The target is a Fido domain-containing protein from Agaricomycetes.

Target sequence: MATQRITAAFVRTLNQQVTGTAGLVVKPNELQSALSRPLWKQTYAPDATPAQLAASLAFGIFQNHPFMDGNKRTAFWTANEYLKDIRGTGFIAGMPHNTSSEWAMQVIHSAHADVATGAMDEAGLSEVYEQALKR

Starting binder sequence: MYDFDKLEKKMKKAKKFIKKHEPDLKNDPQFIHLKKLFEKVSDSILELKKNSPSLSLEEQEFLFLLMFMMYDIIDDLKDIVKKYKKKEKKQ

All structures and outcomes here were computed, so each verdict reflects a predicted interface and not a measured affinity.

## Round 1: F68Q and I73M

Together, the binder replacements F68Q and I73M were predicted to be strongly deleterious, and the starting design remained the baseline. Phe68, on the binder's third helix, had nestled among the target's Arg73, Phe76, Met105, Ile108, His109 and His112, while the binder's Ile73 only grazed target Arg73. The variant could not be placed reliably on the target. Trading a well-packed ring for a polar amide was the likelier cause, though the two changes were not separated.

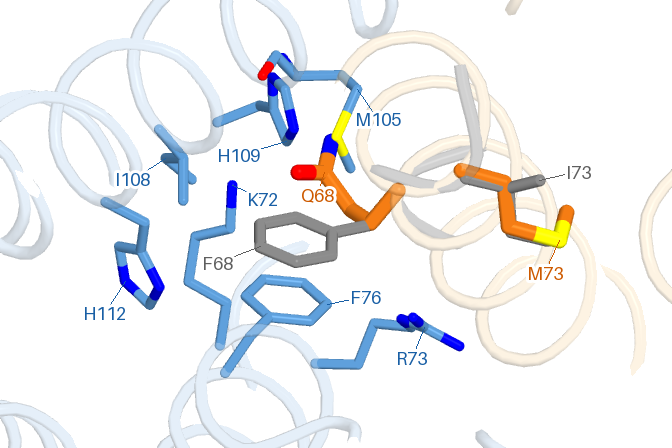
F68Q and I73M overlaid on the earlier pose, with old side chains in gray, new ones in orange, and target residues including Arg73, Phe76 and His112 in blue. Throughout, dashed lines are the polar contacts of just the one model drawn; a bond that most other predictions lack is treated as absent in the text.

## Round 2: Q30F and H33Y

On the binder's second helix, Q30F with H33Y was predicted to be deleterious. Tyr33 preserved the histidine's hydrogen bond to the backbone of target Thr19 and added one to target Asp69. Phe30, like the glutamine before it, hardly reached that aspartate. The contacts did not explain the decline, and neither replacement was kept.

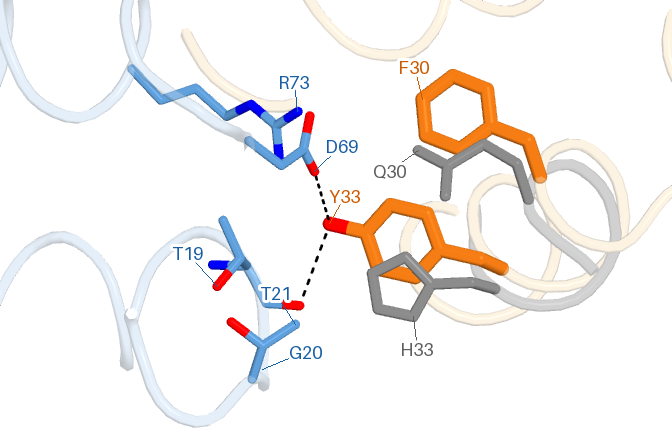
Q30F and H33Y beside the target's Thr19, Gly20, Thr21, Asp69 and Arg73.

## Round 3: M67N

M67N, on the binder's third helix, was predicted to be deleterious and was dropped. Met67 had rested against the target's Glu102 and Met105. Asn67 still touched Met105 and formed a hydrogen bond with Glu102. In this setting, the new polar bond may have been too little compensation for the packing of a longer, greasier side chain.

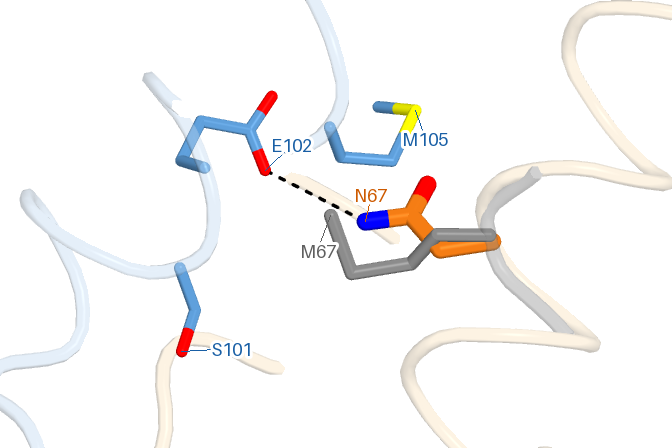
M67N near the target's Ser101, Glu102 and Met105.

## Round 4: D76E

Lengthening an acidic side chain on the third helix with D76E was predicted to be beneficial. Like the aspartate, the binder's Glu76 formed a salt bridge with target Arg73 while lying near the negative charge of target Asp69. Elsewhere, binder Asp3 came close to target Glu102, another pairing of like charges. No new contact accounted for the gain, although the extra methylene may have allowed better salt bridge geometry. D76E became part of the baseline.

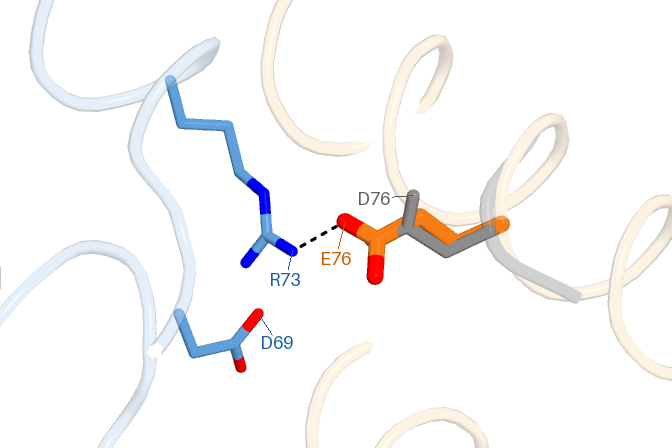
D76E with the target's Asp69 and Arg73.

## Round 5: F68M

The single replacement F68M was predicted to be deleterious. Met68 still packed against the target's Phe76, Met105 and His109 and reached Ile108, but it gave up the ring's contacts with Lys72, Arg73 and His112. Target His109 also switched hydrogen bond partners, from the backbone of binder Asp72 to binder Asp75. Hydrophobicity alone seemed insufficient in this pocket, where a broad, flat ring could span more of the surface. Phe68 stayed.

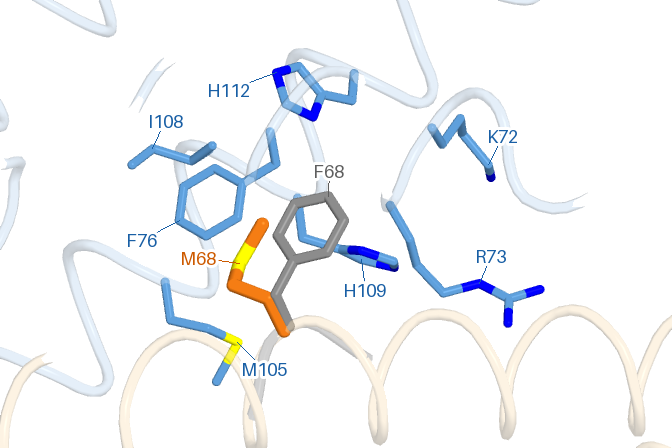
F68M among the target's Lys72, Arg73, Phe76, Met105, Ile108, His109 and His112.

## Round 6: F68Y and M69D

Combining F68Y with M69D was predicted to be beneficial. The binder's Tyr68 retained the phenylalanine's packing and added a hydrogen bond to target His112. Next door, Met69 had touched the target's Val18 and Arg73. The new binder Asp69 left Val18, stayed against Arg73 and hydrogen-bonded to target Trp77.

Both changes made chemical sense: a tyrosine hydroxyl can pair with histidine, and a carboxylate can accept a hydrogen bond from tryptophan while sitting comfortably near arginine. This round could not divide the credit between them. The gain came despite the loss of a salt bridge between binder Glu61 and target Lys84, and both replacements joined D76E in the baseline.

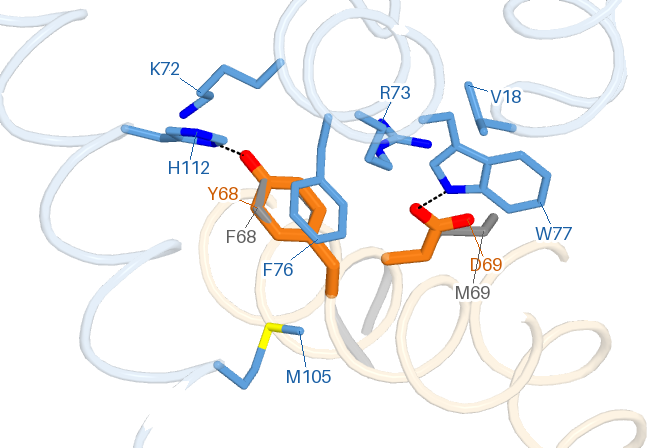
F68Y and M69D with target residues including Val18, Arg73, Trp77 and His112.

## Round 7: M67N

Tried on the updated baseline, M67N was predicted to be neutral. Asn67 again hydrogen-bonded to target Glu102 and touched target Met105. This time, however, the methionine it replaced had packed only against Met105, so there may have been less to lose than in round 3. New hydrogen bonds from the binder's Tyr2 and Glu61 to the target's Glu102 and Asn80, respectively, may also have offset the cost. Met67 was retained.

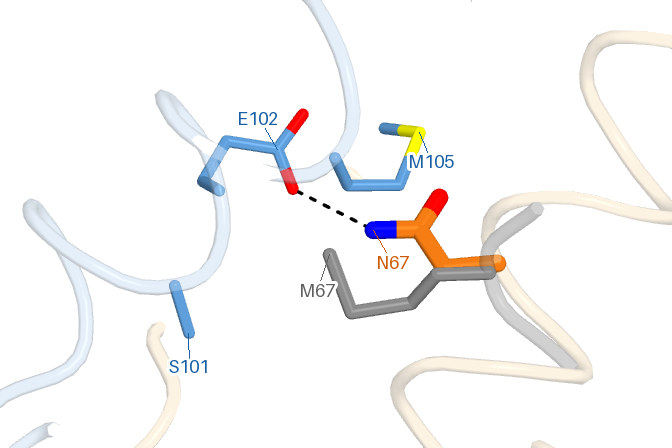
M67N alongside the target's Ser101, Glu102 and Met105.

## Round 8: F64I and D72R

The pair F64I and D72R was predicted to be strongly deleterious and was discarded. The binder's Phe64 had filled a largely hydrophobic patch that included the target's Phe76, Phe91, Ile92, Met105 and Ile108. Binder Asp72 had formed salt bridges with the target's Lys72 and Arg73. No dependable arrangement emerged for the variant. Isoleucine may have underfilled the patch, arginine may have been repelled by the positive charges, or both.

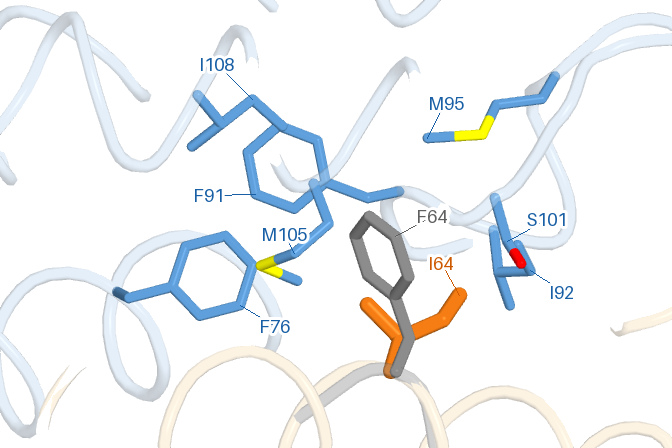
F64I overlaid on the earlier pose, near target residues including Phe76, Phe91, Ile92 and Met105.

## Round 9: E61W and D72W

Introducing two tryptophans, E61W and D72W, was predicted to be highly deleterious. Binder Glu61 had hydrogen-bonded to the backbone of target Gly90 and leaned on target Ile92, while binder Asp72 had paired with the target's Lys72 and Arg73. The variant's position on the target was too uncertain to interpret. As in round 8, suspicion fell on the lost salt bridges, but position 72 was never changed alone, and either bulky ring could have crowded the interface. The baseline stood.

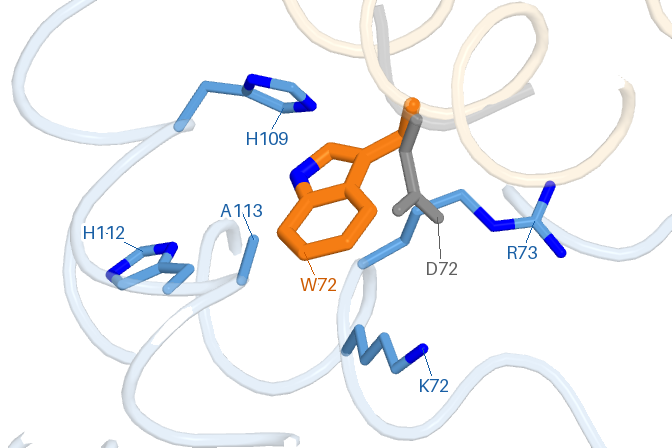
D72W with the target's Lys72, Arg73, His109, His112 and Ala113.

## Round 10: F62L

F62L was predicted to be neutral and was not adopted. Phe62, on the binder's third helix, had packed against target Trp77, which the smaller leucine only brushed. Meanwhile, binder Glu61 regained its salt bridge with target Lys84. Either the aromatic contact contributed little, or the salt bridge made up for it.

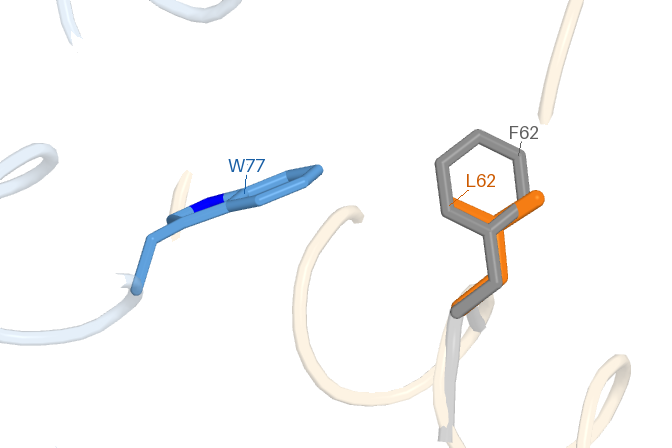
F62L next to the target's Trp77.

## Round 11: Q30H and D69P

Q30H together with D69P was predicted to be severely deleterious. The binder settled into a different pose. Pro69 lay against the target's Leu39 and Trp40 instead of Arg73 and Trp77, and position 30 moved from the fringe of target Asp69 to that of the target's Thr43 and Pro46. Proline lacks the aspartate's carboxylate and tends to disrupt helices, making it a plausible cause, though His30 could not be excluded. Neither replacement was carried forward.

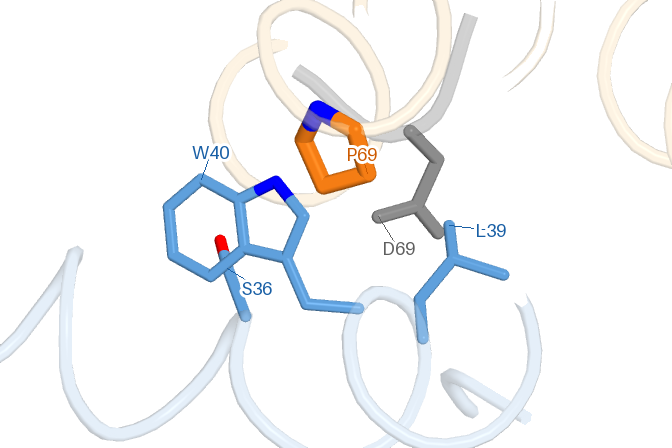
D69P with the old binder overlaid on the variant's pose, near the target's Ser36, Leu39 and Trp40.

## Round 12: K6P and Q60Y

The combination of K6P and Q60Y was predicted to be neutral. On the binder's first helix, Pro6 gave up the lysine's salt bridge to target Glu102. On the third, Gln60 had scarcely touched target Ile92, whereas Tyr60 packed against it and hydrogen-bonded to target Ser101. Binder Glu61 also picked up the target's Asn80 and Lys84. Gains and losses may have cancelled out, and the baseline was unchanged.

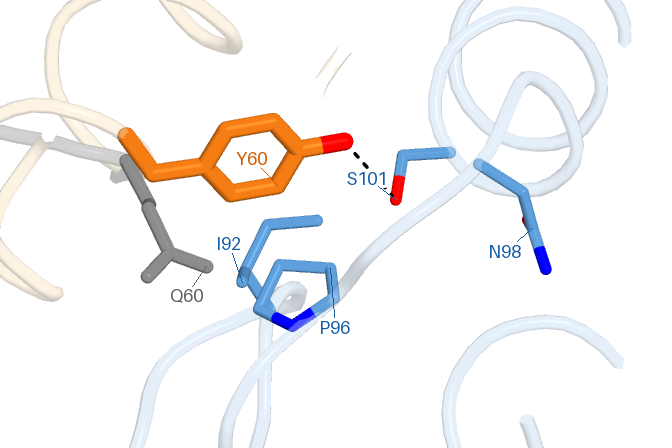
Q60Y near the target's Ile92, Pro96, Asn98 and Ser101.

## Round 13: D69L

On its own, D69L was predicted to be deleterious. The binder's Leu69 packed against the target's Val18 and Arg73, much as the original methionine had, and lost the hydrogen bond to target Trp77. Polar contacts gained elsewhere did not make up the difference. This isolated change suggested that the site preferred a short acid directed toward Trp77 over a hydrophobic group against Val18. Binder Asp69 stayed.

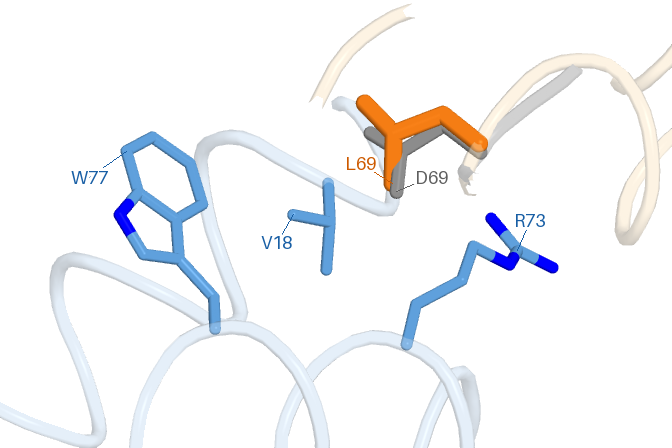
D69L with the target's Val18, Arg73 and Trp77.

## Round 14: Y68F and D69E

Two conservative replacements, Y68F and D69E, were together predicted to be strongly deleterious. Binder Phe68 kept the ring's packing but could not hydrogen-bond to target His112. Binder Glu69 kept the negative charge but lay against the target's Val18 and Arg73, without the bond to Trp77. Both hydrogen bonds gained in round 6 were therefore gone, which probably contributed to the drop. An extra methylene had been favorable at position 76, but at 69 it appeared to misplace the carboxylate. The pair was rejected.

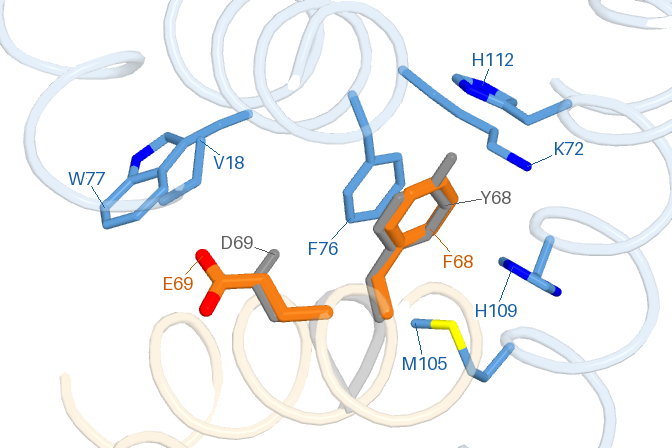
Y68F and D69E among target residues including Val18, Phe76, Trp77 and His112.

## Round 15: S56T

In a binder loop, S56T was predicted to be neutral. Neither serine nor threonine made lasting contact with the target, so the added methyl group presumably had little to act on. The baseline kept Ser56.

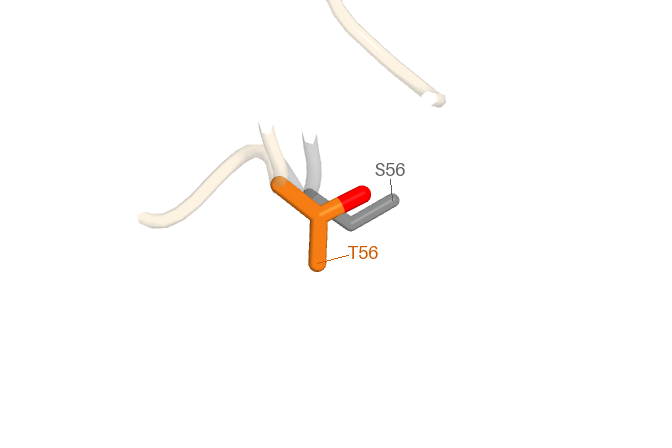
S56T, with no target residue near enough to be drawn.

## Round 16: Q30K and Q60Y

Pairing Q30K with Q60Y was predicted to be neutral. Both glutamines had made only glancing contact. Lys30 now formed a salt bridge with target Asp69, and Tyr60 lay against the target's Met95 and Pro96, different partners from those in round 12. Elsewhere, binder Glu61 gained contacts while the binder's Tyr2 and Asp75 lost packing. The new interactions may have been too peripheral to matter, and neither replacement was kept.

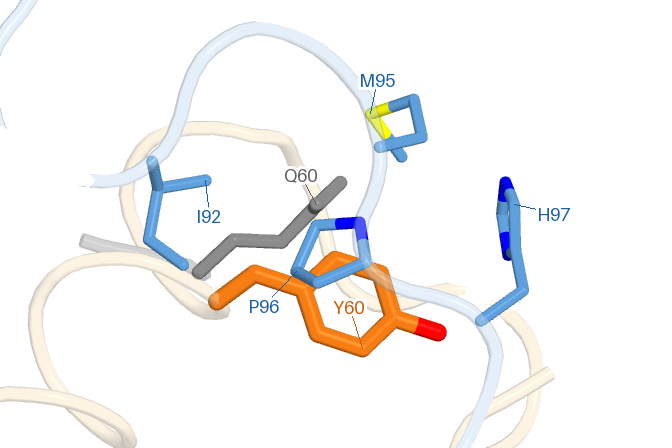
Q60Y beside the target's Ile92, Met95, Pro96 and His97.

## Round 17: Q30K and H33N

Q30K and H33N, both on the binder's second helix, were predicted to be neutral as a pair. Asn33 maintained the histidine's hydrogen bond to the backbone of target Thr19. Lys30 only skimmed target Asp69 this time, suggesting that its earlier salt bridge was easily lost. The contacts were essentially unchanged, and the baseline stayed as it was.

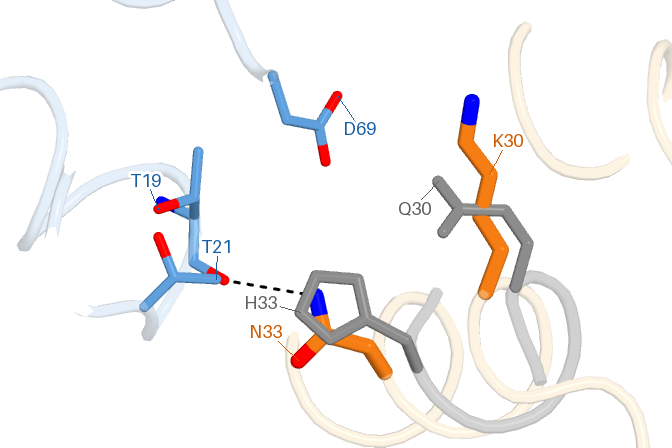
Q30K and H33N near the target's Thr19, Thr21 and Asp69.

## What the predictions favor

The best design was the baseline established in round 6, which carried F68Y, M69D and D76E. It was predicted to improve on the starting binder, and its interface was modelled with confidence.

Final binder sequence: MYDFDKLEKKMKKAKKFIKKHEPDLKNDPQFIHLKKLFEKVSDSILELKKNSPSLSLEEQEFLFLLMYDMYDIIDELKDIVKKYKKKEKKQ

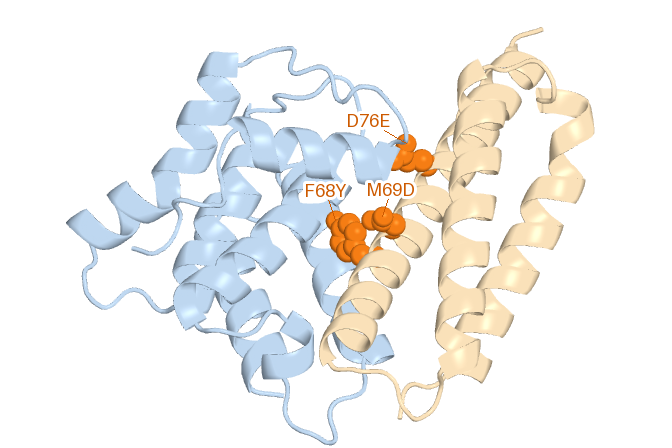
The whole final complex, with the target in pale blue, the binder in pale orange, and the side chains changed by F68Y, M69D and D76E as orange spheres.

The predictions favored a binder whose third helix laid large side chains over the target's Phe76 and Met105. Binder Phe64 filled the hydrophobic patch toward the target's Phe91 and Ile92, with the binder's Leu65, Met67 and Tyr71 packing nearby. Position 68 did best with an aromatic ring. The preferred combination was a tyrosine there, hydrogen-bonded to target His112, and an aspartate at binder position 69, hydrogen-bonded to target Trp77.

Beside this core, the favored design met positive charge with acids. Binder Asp72 paired with the target's Lys72 and Arg73, and at binder position 76 glutamate was preferred to aspartate as a further partner for that arginine. Binder positions 56 and 62 tolerated the modest changes tried, while extra contacts from positions 30, 33 and 60 brought no predicted gain in the combinations tested.

The predictions argued against removing the ring at binder position 68, exchanging the aspartate at 69 for a hydrophobic residue, or making position 67 an asparagine, which was neutral at best. With less certainty, because the changes came in pairs, they also disfavored shrinking Phe64, putting glutamate or proline at 69, and placing a positive or bulky side chain at 72.